Fitting an antibody to the helix and strand surface of a Lin0512 family protein

A surface that mixes charged side chains, small hydrocarbon groups and exposed backbone poses a chemical problem: a binder must displace water from it while compensating the polar groups it covers. The target here, a bacterial Lin0512 family protein, presented such a surface where helical segments lay beside beta strands.

The target sequence was: MKQVMFVELGMGVDLHGQDVTKAAVRAVRNAIERNSMPGMRALVDGDTSRMQVRVHLAVPADADQLDVEAVRAVFPYGQVSVQVGPGGMLAPSGIFLADKNDRNEMIYVVNAAIEVGV

The binder was an antibody Fv with a heavy chain (HC) and a light chain (LC), starting from: VH: EVQLVESGGGLVQPGGSLRLSCAASGFKLSVSAMNWVRQAPGKGLEWVGEINRRFKKYTTHYAESVKGRFTISRDDSKNSLYLQMNSLKTEDTAVYYCARLNRYRILDPEDDQKLSPWGQGTTVTVSS VL: DIVMTQTPLSLSVTPGQPASISCKSSQSLEDGFGDIFLNWVLQKPGQSPQRLIYEISNRLSGVPDRFSGSGSGTDFTLKISRVEAEDVGVYYCMQFNDLLTFGQGTKLEIK

Modelled complex:
């Protein structure tokens, strides 16, 4: 990426079931759904396939279980690169709900930072 | 613990068929594109083909040397990958490995170590 | 398909001396972000292949720091600062930016 134009930040959780993918998808949706990117369409001369999107995910556990393609699928166009590292939080929920597929009593919190540019 | 275990190898005549299996444990097969790799006796590593995950509609790609003869499939509910080999030739004699590949950056080496294990492979011998 | 070319194909080294293995791709491996999925794999005699380095330069856990990887574009290098007897085997570079392809392998032996 030659030039970063926008940085968007998000957080996503999975309250029960310890699904790192759901938390990550929610984090990236949280980051992009509150923003408009004026000028990006003009910068890429109407060719949205030239947009570059770099997604930084910080996950608290189960990085090896993360479905990165589900994260990429959040972005309707552009080139998408994903980077996964440690971070986020395991937060206690105080309850175990077997009908929500809990494996423990922890809430998964994922953070996302999204760079958009050319 | 992430593991890939190949099975189903054996001795087969030229023109015969064989089905290899790869059992995954410690991760959900559904989140990964999977590959078959082989190594003929005394030779280097050779890619055989890939199958993508359900989101990519299980698209497959094959090396030219096996195209039309080999078919890769997966059963995500059984966490298993398969290689159907038809019209076998002596050149197909090899140890066959399954492999998980992920095309995204991983900052922690401990996480990467879990994502791409190598198993012991399964041996296919094609001879008269 | 991207062709990976390794040199040398065979290397005989006195213990304690350095070794260097080159791997060249037929086209640049970089995407628009500079992400390069290039690994180094070692197959010791009688064993299955094992990964040493991922993403050009990142050592897996348990790989000694005498192993280092570097490179960009089309040119990649694996270096061993001081070769030990346990390092014998065949080293492969592999890329998976576009499908999966391997170099021919480099056989490392001790003099």
């Amino acid at each position: 990426m030659k030039q970063v134009m926008f940085v968007e930040l998000g957080m996503g959780v999975d309250l029960h079931g310890q699904d790192v993918t759901k938390a990550a998808v929610r984090a990236v949706r949280n980051a992009i759904e509150r923003n408009s990117m004026p000028g990006m369409r003009a910068l890429v001369d109407g060719d949205t396939s030239r947009m570059q999107v770099r997604v930084h995910l910080a996950v608290p556990a189960d990085a090896d279980q993360l479905d990165v393609e589900a994260v990429r699928a959040v972005f309707p166009y552009g080139q998408v690169s994903v980077q996964v590292g440690p971070g986020g939080m395991l937060a206690p929920s105080g309850i175990f709900l077997a009908d929500k597929n809990d494996r423990n009593e922890m809430i998964y919190v994922v953070n996302a930072a999204i760079e958009v540019g050319v | 613990e992430v593991q890939l275990v190949e099975s189903g190898g054996g001795l087969v005549q030229p023109g015969g068929s064989l089905r290899l299996s790869c059992a995954a444990s410690g991760f959900k097969l559904s989140v990964s594109a999977m590959n078959w790799v082989r190594q003929a006796p005394g030779k280097g590593l050779e890619w055989v083909g890939e199958i993508n995950r359900r989101f990519k509609k299980y698209t497959t790609h094959y090396a030219e040397s096996v195209k039309g003869r080999f078919t890769i499939s997966r059963d995500d509910s059984k966490n298993s990958l398969y290689l159907q080999m038809n019209s076998l030739k002596t050149e197909d004699t090899a140890v066959y490995y399954c492999a998980r590949l992920n095309r995204y950056r991983i900052l922690d080496p401990e996480d990467d170590q879990k994502l791409s294990p190598w198993g012991q492979g399964t041996t296919v011998t094609v001879s008269s | 398909d991207i062709v990976m070319t390794q040199t040398p194909l065979s290397l005989s080294v006195t213990p304690g001396q350095p070794a260097s293995i080159s791997c060249k791709s037929s086209q640049s491996l970089e995407d628009g972000f500079g992400d390069i999925f290039l690994n180094w794999v070692l197959q010791k005699p009688g064993q299955s292949p094992q990964r040493l380095i991922y993403e050009i330069s990142n050592r897996l856990s348990g790989v000694p720091d005498r192993f280092s990887g570097s490179g960009s574009g089309t040119d990649f290098t694996l270096k061993i600062s001081r070769v030990e007897a346990e390092d014998v085997g065949v080293y492969y570079c592999m890329q998976f930016n576009d499908l999966l392809t391997f170099g021919q392998g480099t056989k490392l032996e001790i003099k």

Residues are numbered sequentially along each chain, not by an antibody convention, and binder residues carry HC or LC. All structures and binding outcomes below came from computation, and none was measured. Each design was made from, and compared with, the best one so far, called the incumbent.

The first design carried HC D111V in the third heavy-chain loop, CDR-H3. The starting antibody could not be placed reliably on the target, so the aspartate had no assignable contacts. The substitution was predicted to strengthen binding greatly, and this design became the incumbent. The valine packed against target A63 and D64, suggesting that a small neutral group suited a spot where aspartate would have faced another negative charge.

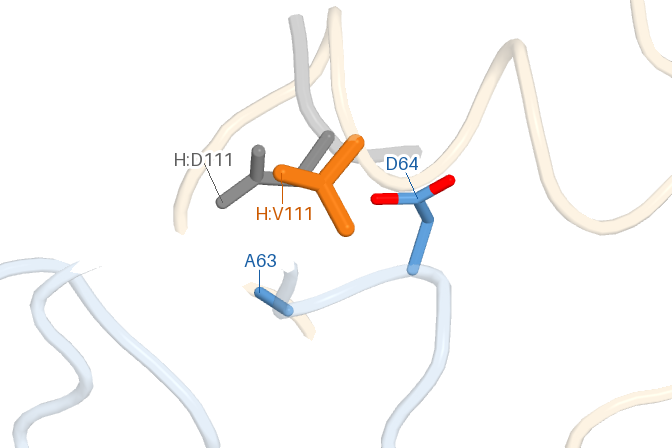
HC D111V is shown beside target A63 and D64, with the old side chain gray, the new one orange and target residues blue. Here and below, any dashes link polar atoms that lie close in one sampled model; a bond that most other predictions lack is treated as absent in the text.

LC F33H changed a CDR-L1 phenylalanine that lay against target M1, Q52, V53, R54, Q79, V80 and S81, with a backbone hydrogen bond to target R54. The design ranked far lower and was dropped. It had no dependable bound arrangement, perhaps because the smaller, more polar histidine covered this broad patch poorly.

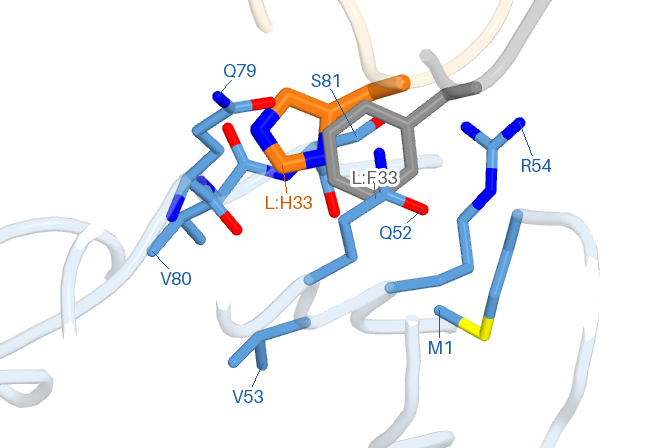
LC F33H is laid onto the earlier design's pose, among target M1, Q52, V53, R54, Q79, V80 and S81.

HC R100N replaced a CDR-H3 arginine that only grazed target D64. The modelled interaction got much weaker, and the arginine stayed. The variant could not be positioned with confidence. So slight a contact does not explain this, although the arginine may have supported the loop or complemented the nearby acidic surface.

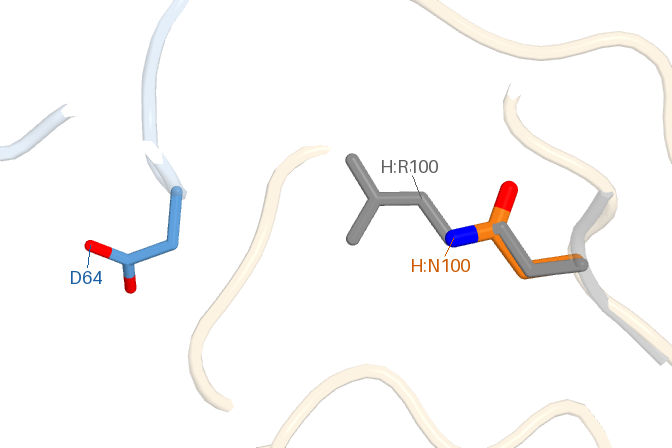
HC R100N is shown near target D64.

HC R53T and HC F55Y came together in CDR-H2. The arginine had formed a salt bridge with target D67 and rested on E69, while the phenylalanine touched target A73. The pair was predicted to boost binding, and both substitutions entered the incumbent. The threonine scarcely reached target E69, but the tyrosine spread across target E69, A70 and A73. Wider coverage of the helix may have outweighed the lost salt bridge, though neither substitution was tested alone.

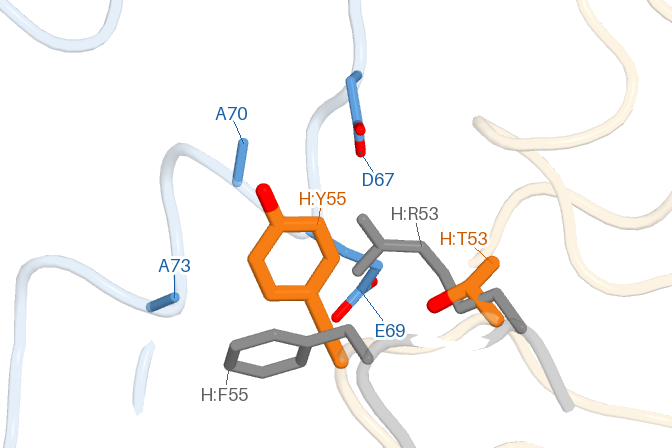
HC R53T and HC F55Y appear with target D67, E69, A70 and A73.

The next design combined HC F27I in CDR-H1 with HC L107G in CDR-H3. The phenylalanine had brushed target Q65; the leucine packed against target Q83 and G85 and made a backbone-to-backbone hydrogen bond with target V84. This combination was expected to hurt badly and was discarded. No reliable complex emerged. Glycine could have removed packing and loosened the loop, but the isoleucine may also have contributed.

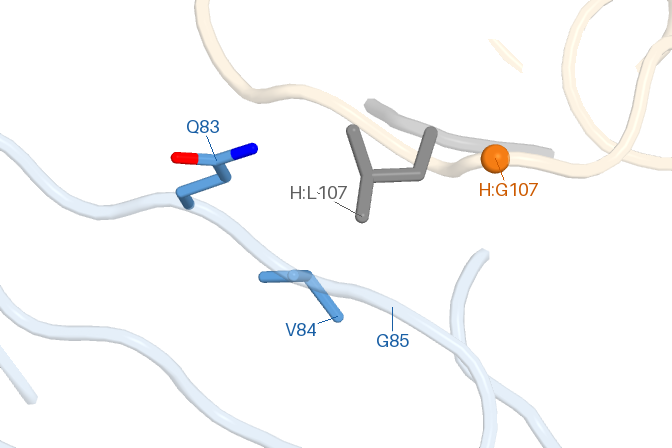
HC L107G is shown with target Q83, V84 and G85.

HC Y104K exchanged a CDR-H3 tyrosine that sat on target V68, V82 and V84. It was predicted to weaken binding sharply, leaving the incumbent in place. The antibody's placement became uncertain, plausibly because a cluster of valines offers nothing to compensate a buried charge.

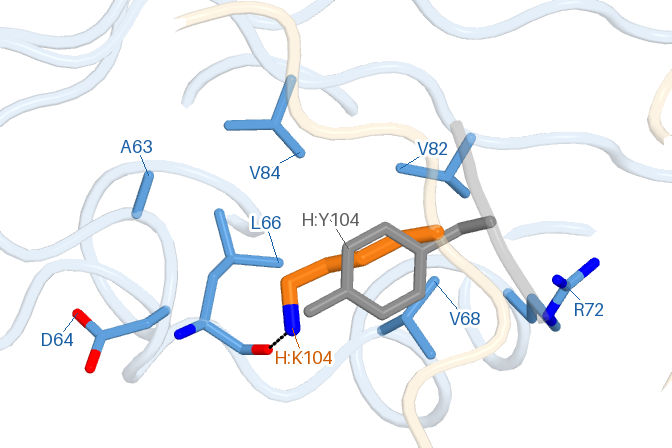
HC Y104K is shown amid target residues including V68, V82 and V84.

LC D35E lengthened a CDR-L1 aspartate that hydrogen-bonded to target S81. This design ranked lower and was not kept. Glutamate preserved both the charge and the bond, so the contacts gave no explanation; its extra flexibility may have carried a cost.

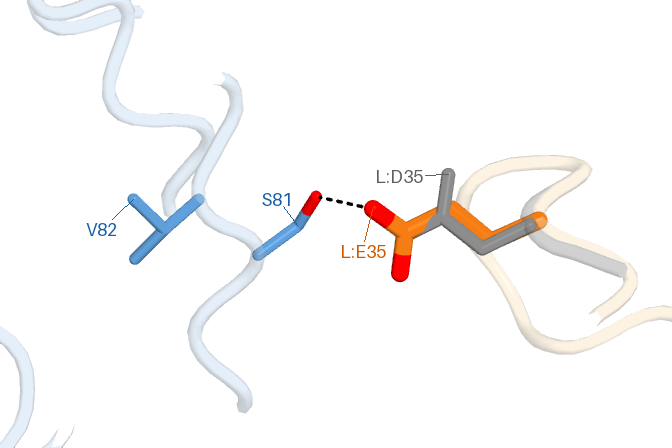
LC D35E appears beside target S81 and V82.

HC L107I was paired with LC F33Y. The leucine had engaged target Q83, V84 and G85, and the phenylalanine covered target Q52 to R54 and Q79 to S81. Together they were predicted to diminish binding greatly, and neither was retained. Isoleucine kept the leucine's contacts, whereas tyrosine left most of the strand patch, touching target M1 and R54 and hydrogen-bonding to target E115. Among other shifts, LC D35 lost its bond to target S81. The displaced ring was a plausible cause, but the pairing left that unproven.

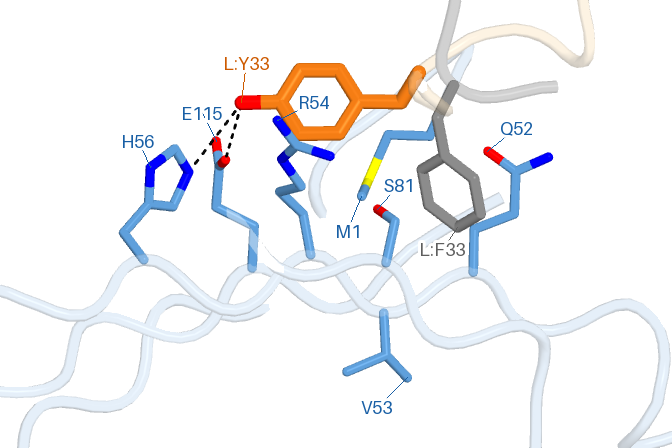
LC F33Y is shown with target M1, Q52, V53, R54, H56, S81 and E115.

LC D35Q put a neutral amide in place of the aspartate bonded to target S81. The modelled interaction got weaker, so the incumbent stood. Glutamine also kept that hydrogen bond. Since both longer side chains fell behind, with or without a charge, aspartate's short reach probably mattered.

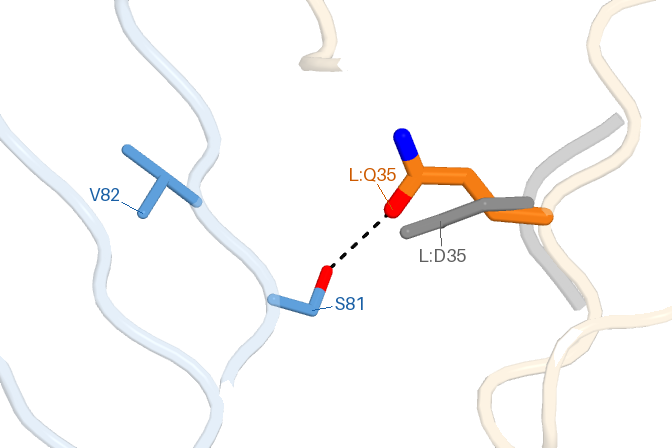
LC D35Q appears beside target S81 and V82.

HC Y104L placed an aliphatic side chain where tyrosine had met target V68, V82 and V84. It was expected to hurt, though less than lysine had, and was set aside. Leucine reached the same valines plus target L66 and Q83, while HC Y55 shifted from target A73 toward D67. A longer list of neighbours did not mean a better fit, and the flat ring probably matched this surface more closely.

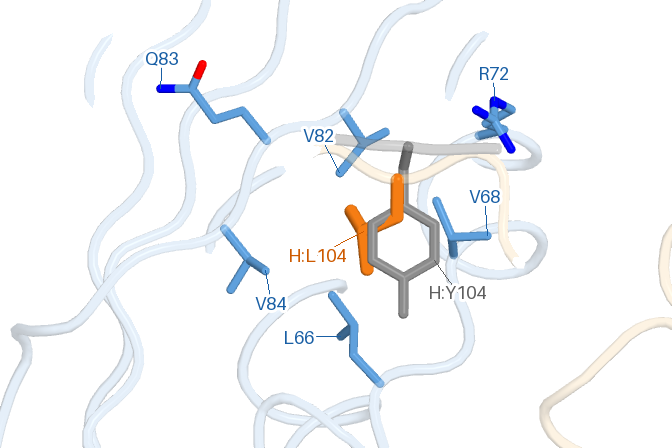
HC Y104L is shown with target L66, V68, R72, V82, Q83 and V84.

Another design joined HC L107P to HC V111F, altering the leucine along target Q83 to G85 and the valine on target A63 and D64. It ranked lower and was not carried forward. Proline, which lacks a backbone NH, still touched target Q83 but lost the bond to V84 and the packing on G85. Phenylalanine reached target V59, A63, V84, G85 and P86, and HC K114 came off target D64. The new ring may have offset some losses or added strain; the two effects could not be separated.

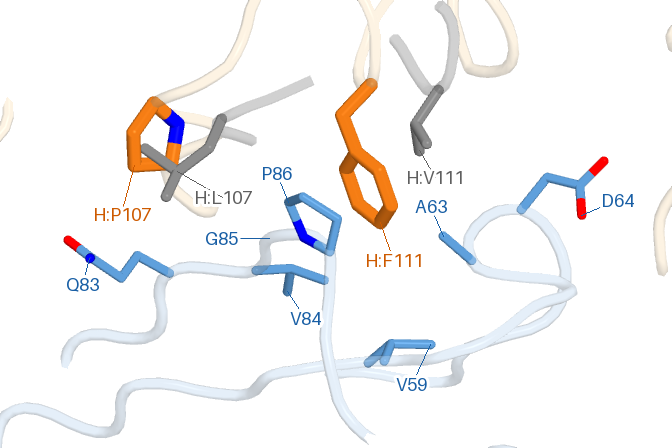
HC L107P and HC V111F appear with target V59, A63, D64 and Q83 to P86.

HC V111T swapped a methyl for a hydroxyl on the valine touching target A63 and D64. Predicted binding was essentially unchanged, and the incumbent kept its valine. Threonine packed against target A63, and HC D108 picked up target P86. The position apparently tolerated some polarity within a small, uncharged, branched shape.

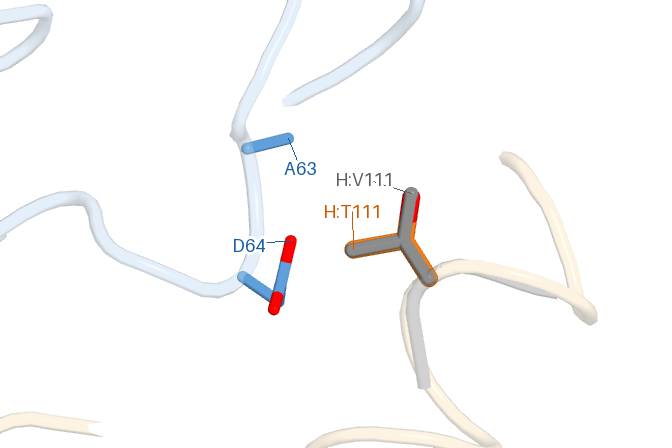
HC V111T is shown next to target A63 and D64.

HC L107F, on its own, enlarged the leucine that lay on target Q83 and G85 and bonded to V84. The modelled interaction became far weaker, and leucine remained. Phenylalanine held the backbone bond and the contact with target Q83 but lost G85, suggesting a ring fitted this spot poorly. The proline design had suffered less without that bond, so the bond alone did not set the ranking.

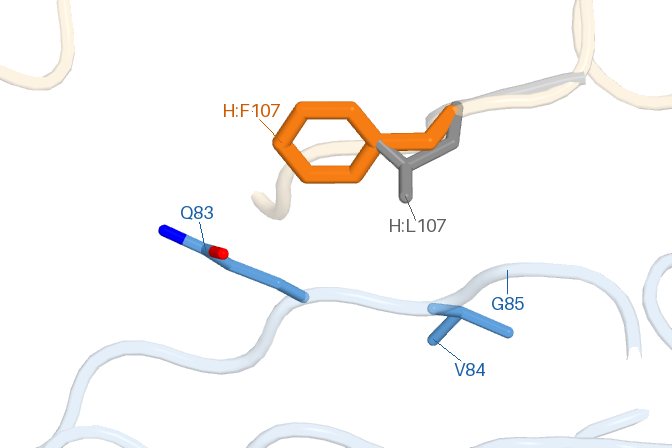
HC L107F is shown along target Q83, V84 and G85.

HC V111L added a carbon to the side chain resting on target A63 and D64. It was predicted to diminish binding and was passed over. Leucine touched the same residues, but amid other rearrangements HC G26 lost its backbone hydrogen bond to target Q65. Extra bulk may have nudged the antibody, consistent with the tolerance of valine-sized threonine.

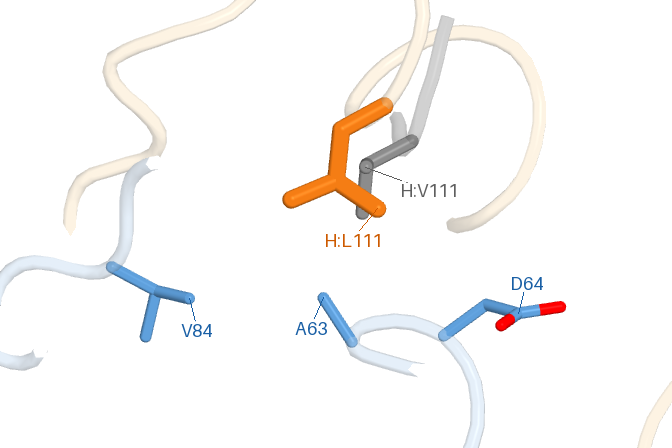
HC V111L appears with target A63, D64 and V84.

HC Y104R introduced arginine at the tyrosine covering target V68, V82 and V84. The design ranked far below the incumbent, which stayed. Arginine hydrogen-bonded to the backbone of target A63 and kept V68 and V84, but lost V82. As with lysine, placing charge on a hydrophobic patch was the likely penalty.

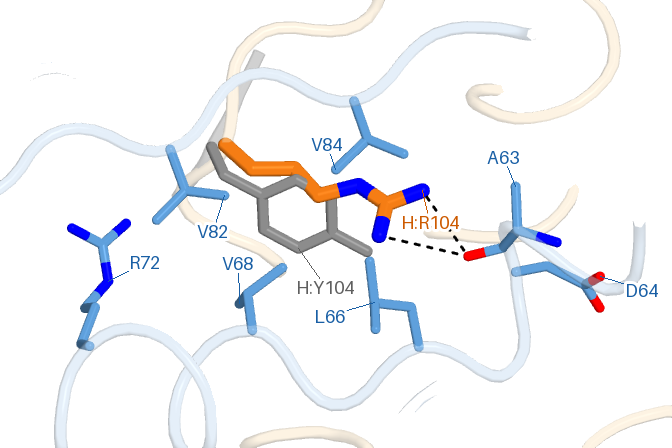
HC Y104R is shown amid target residues including A63, V68, V82 and V84.

HC I106V trimmed a CDR-H3 isoleucine that made only glancing contact with target V84. The substitution was expected to help and was adopted. Valine touched that residue just as lightly, while LC F33 regained contact with target M1. The local contacts did not explain the gain, though the loop may have settled more easily.

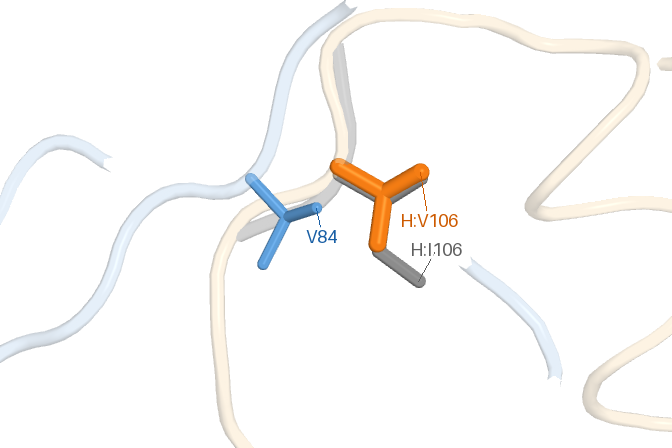
HC I106V is shown near target V84.

The best design overall carried HC R53T, HC F55Y, HC I106V and HC D111V. It ranked far above the start and had a confidently predicted interface. Its sequence was: VH: EVQLVESGGGLVQPGGSLRLSCAASGFKLSVSAMNWVRQAPGKGLEWVGEINTRYKKYTTHYAESVKGRFTISRDDSKNSLYLQMNSLKTEDTAVYYCARLNRYRVLDPEVDQKLSPWGQGTTVTVSS VL: DIVMTQTPLSLSVTPGQPASISCKSSQSLEDGFGDIFLNWVLQKPGQSPQRLIYEISNRLSGVPDRFSGSGSGTDFTLKISRVEAEDVGVYYCMQFNDLLTFGQGTKLEIK

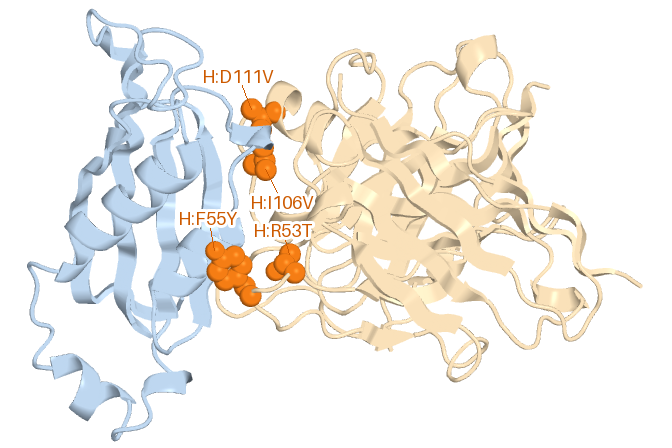
The whole final complex is shown with the target pale blue, the binder pale orange and side chains that differ from the start as orange spheres.

For this target, the predictions favored a CDR-H3 running along a strand, with the HC R105 backbone bonded to target V82 and V84 and the HC L107 backbone to target V84. Around that pairing they preferred aromatic HC Y104 on the valine cluster, leucine at HC 107, valine over isoleucine at HC 106, and a small neutral valine or threonine at HC 111. HC R100 was worth keeping despite its slight contact. On the flanks they favored HC Y55 against the helix, together with HC T53, and LC F33 across the strands beside the short LC D35, which in the final model bonded to target S81 and formed a salt bridge with target R54. They disfavored positive charge at HC 104, aspartate or extra bulk at HC 111, phenylalanine at HC 107, longer side chains at LC 35, and histidine, possibly also tyrosine, at LC 33.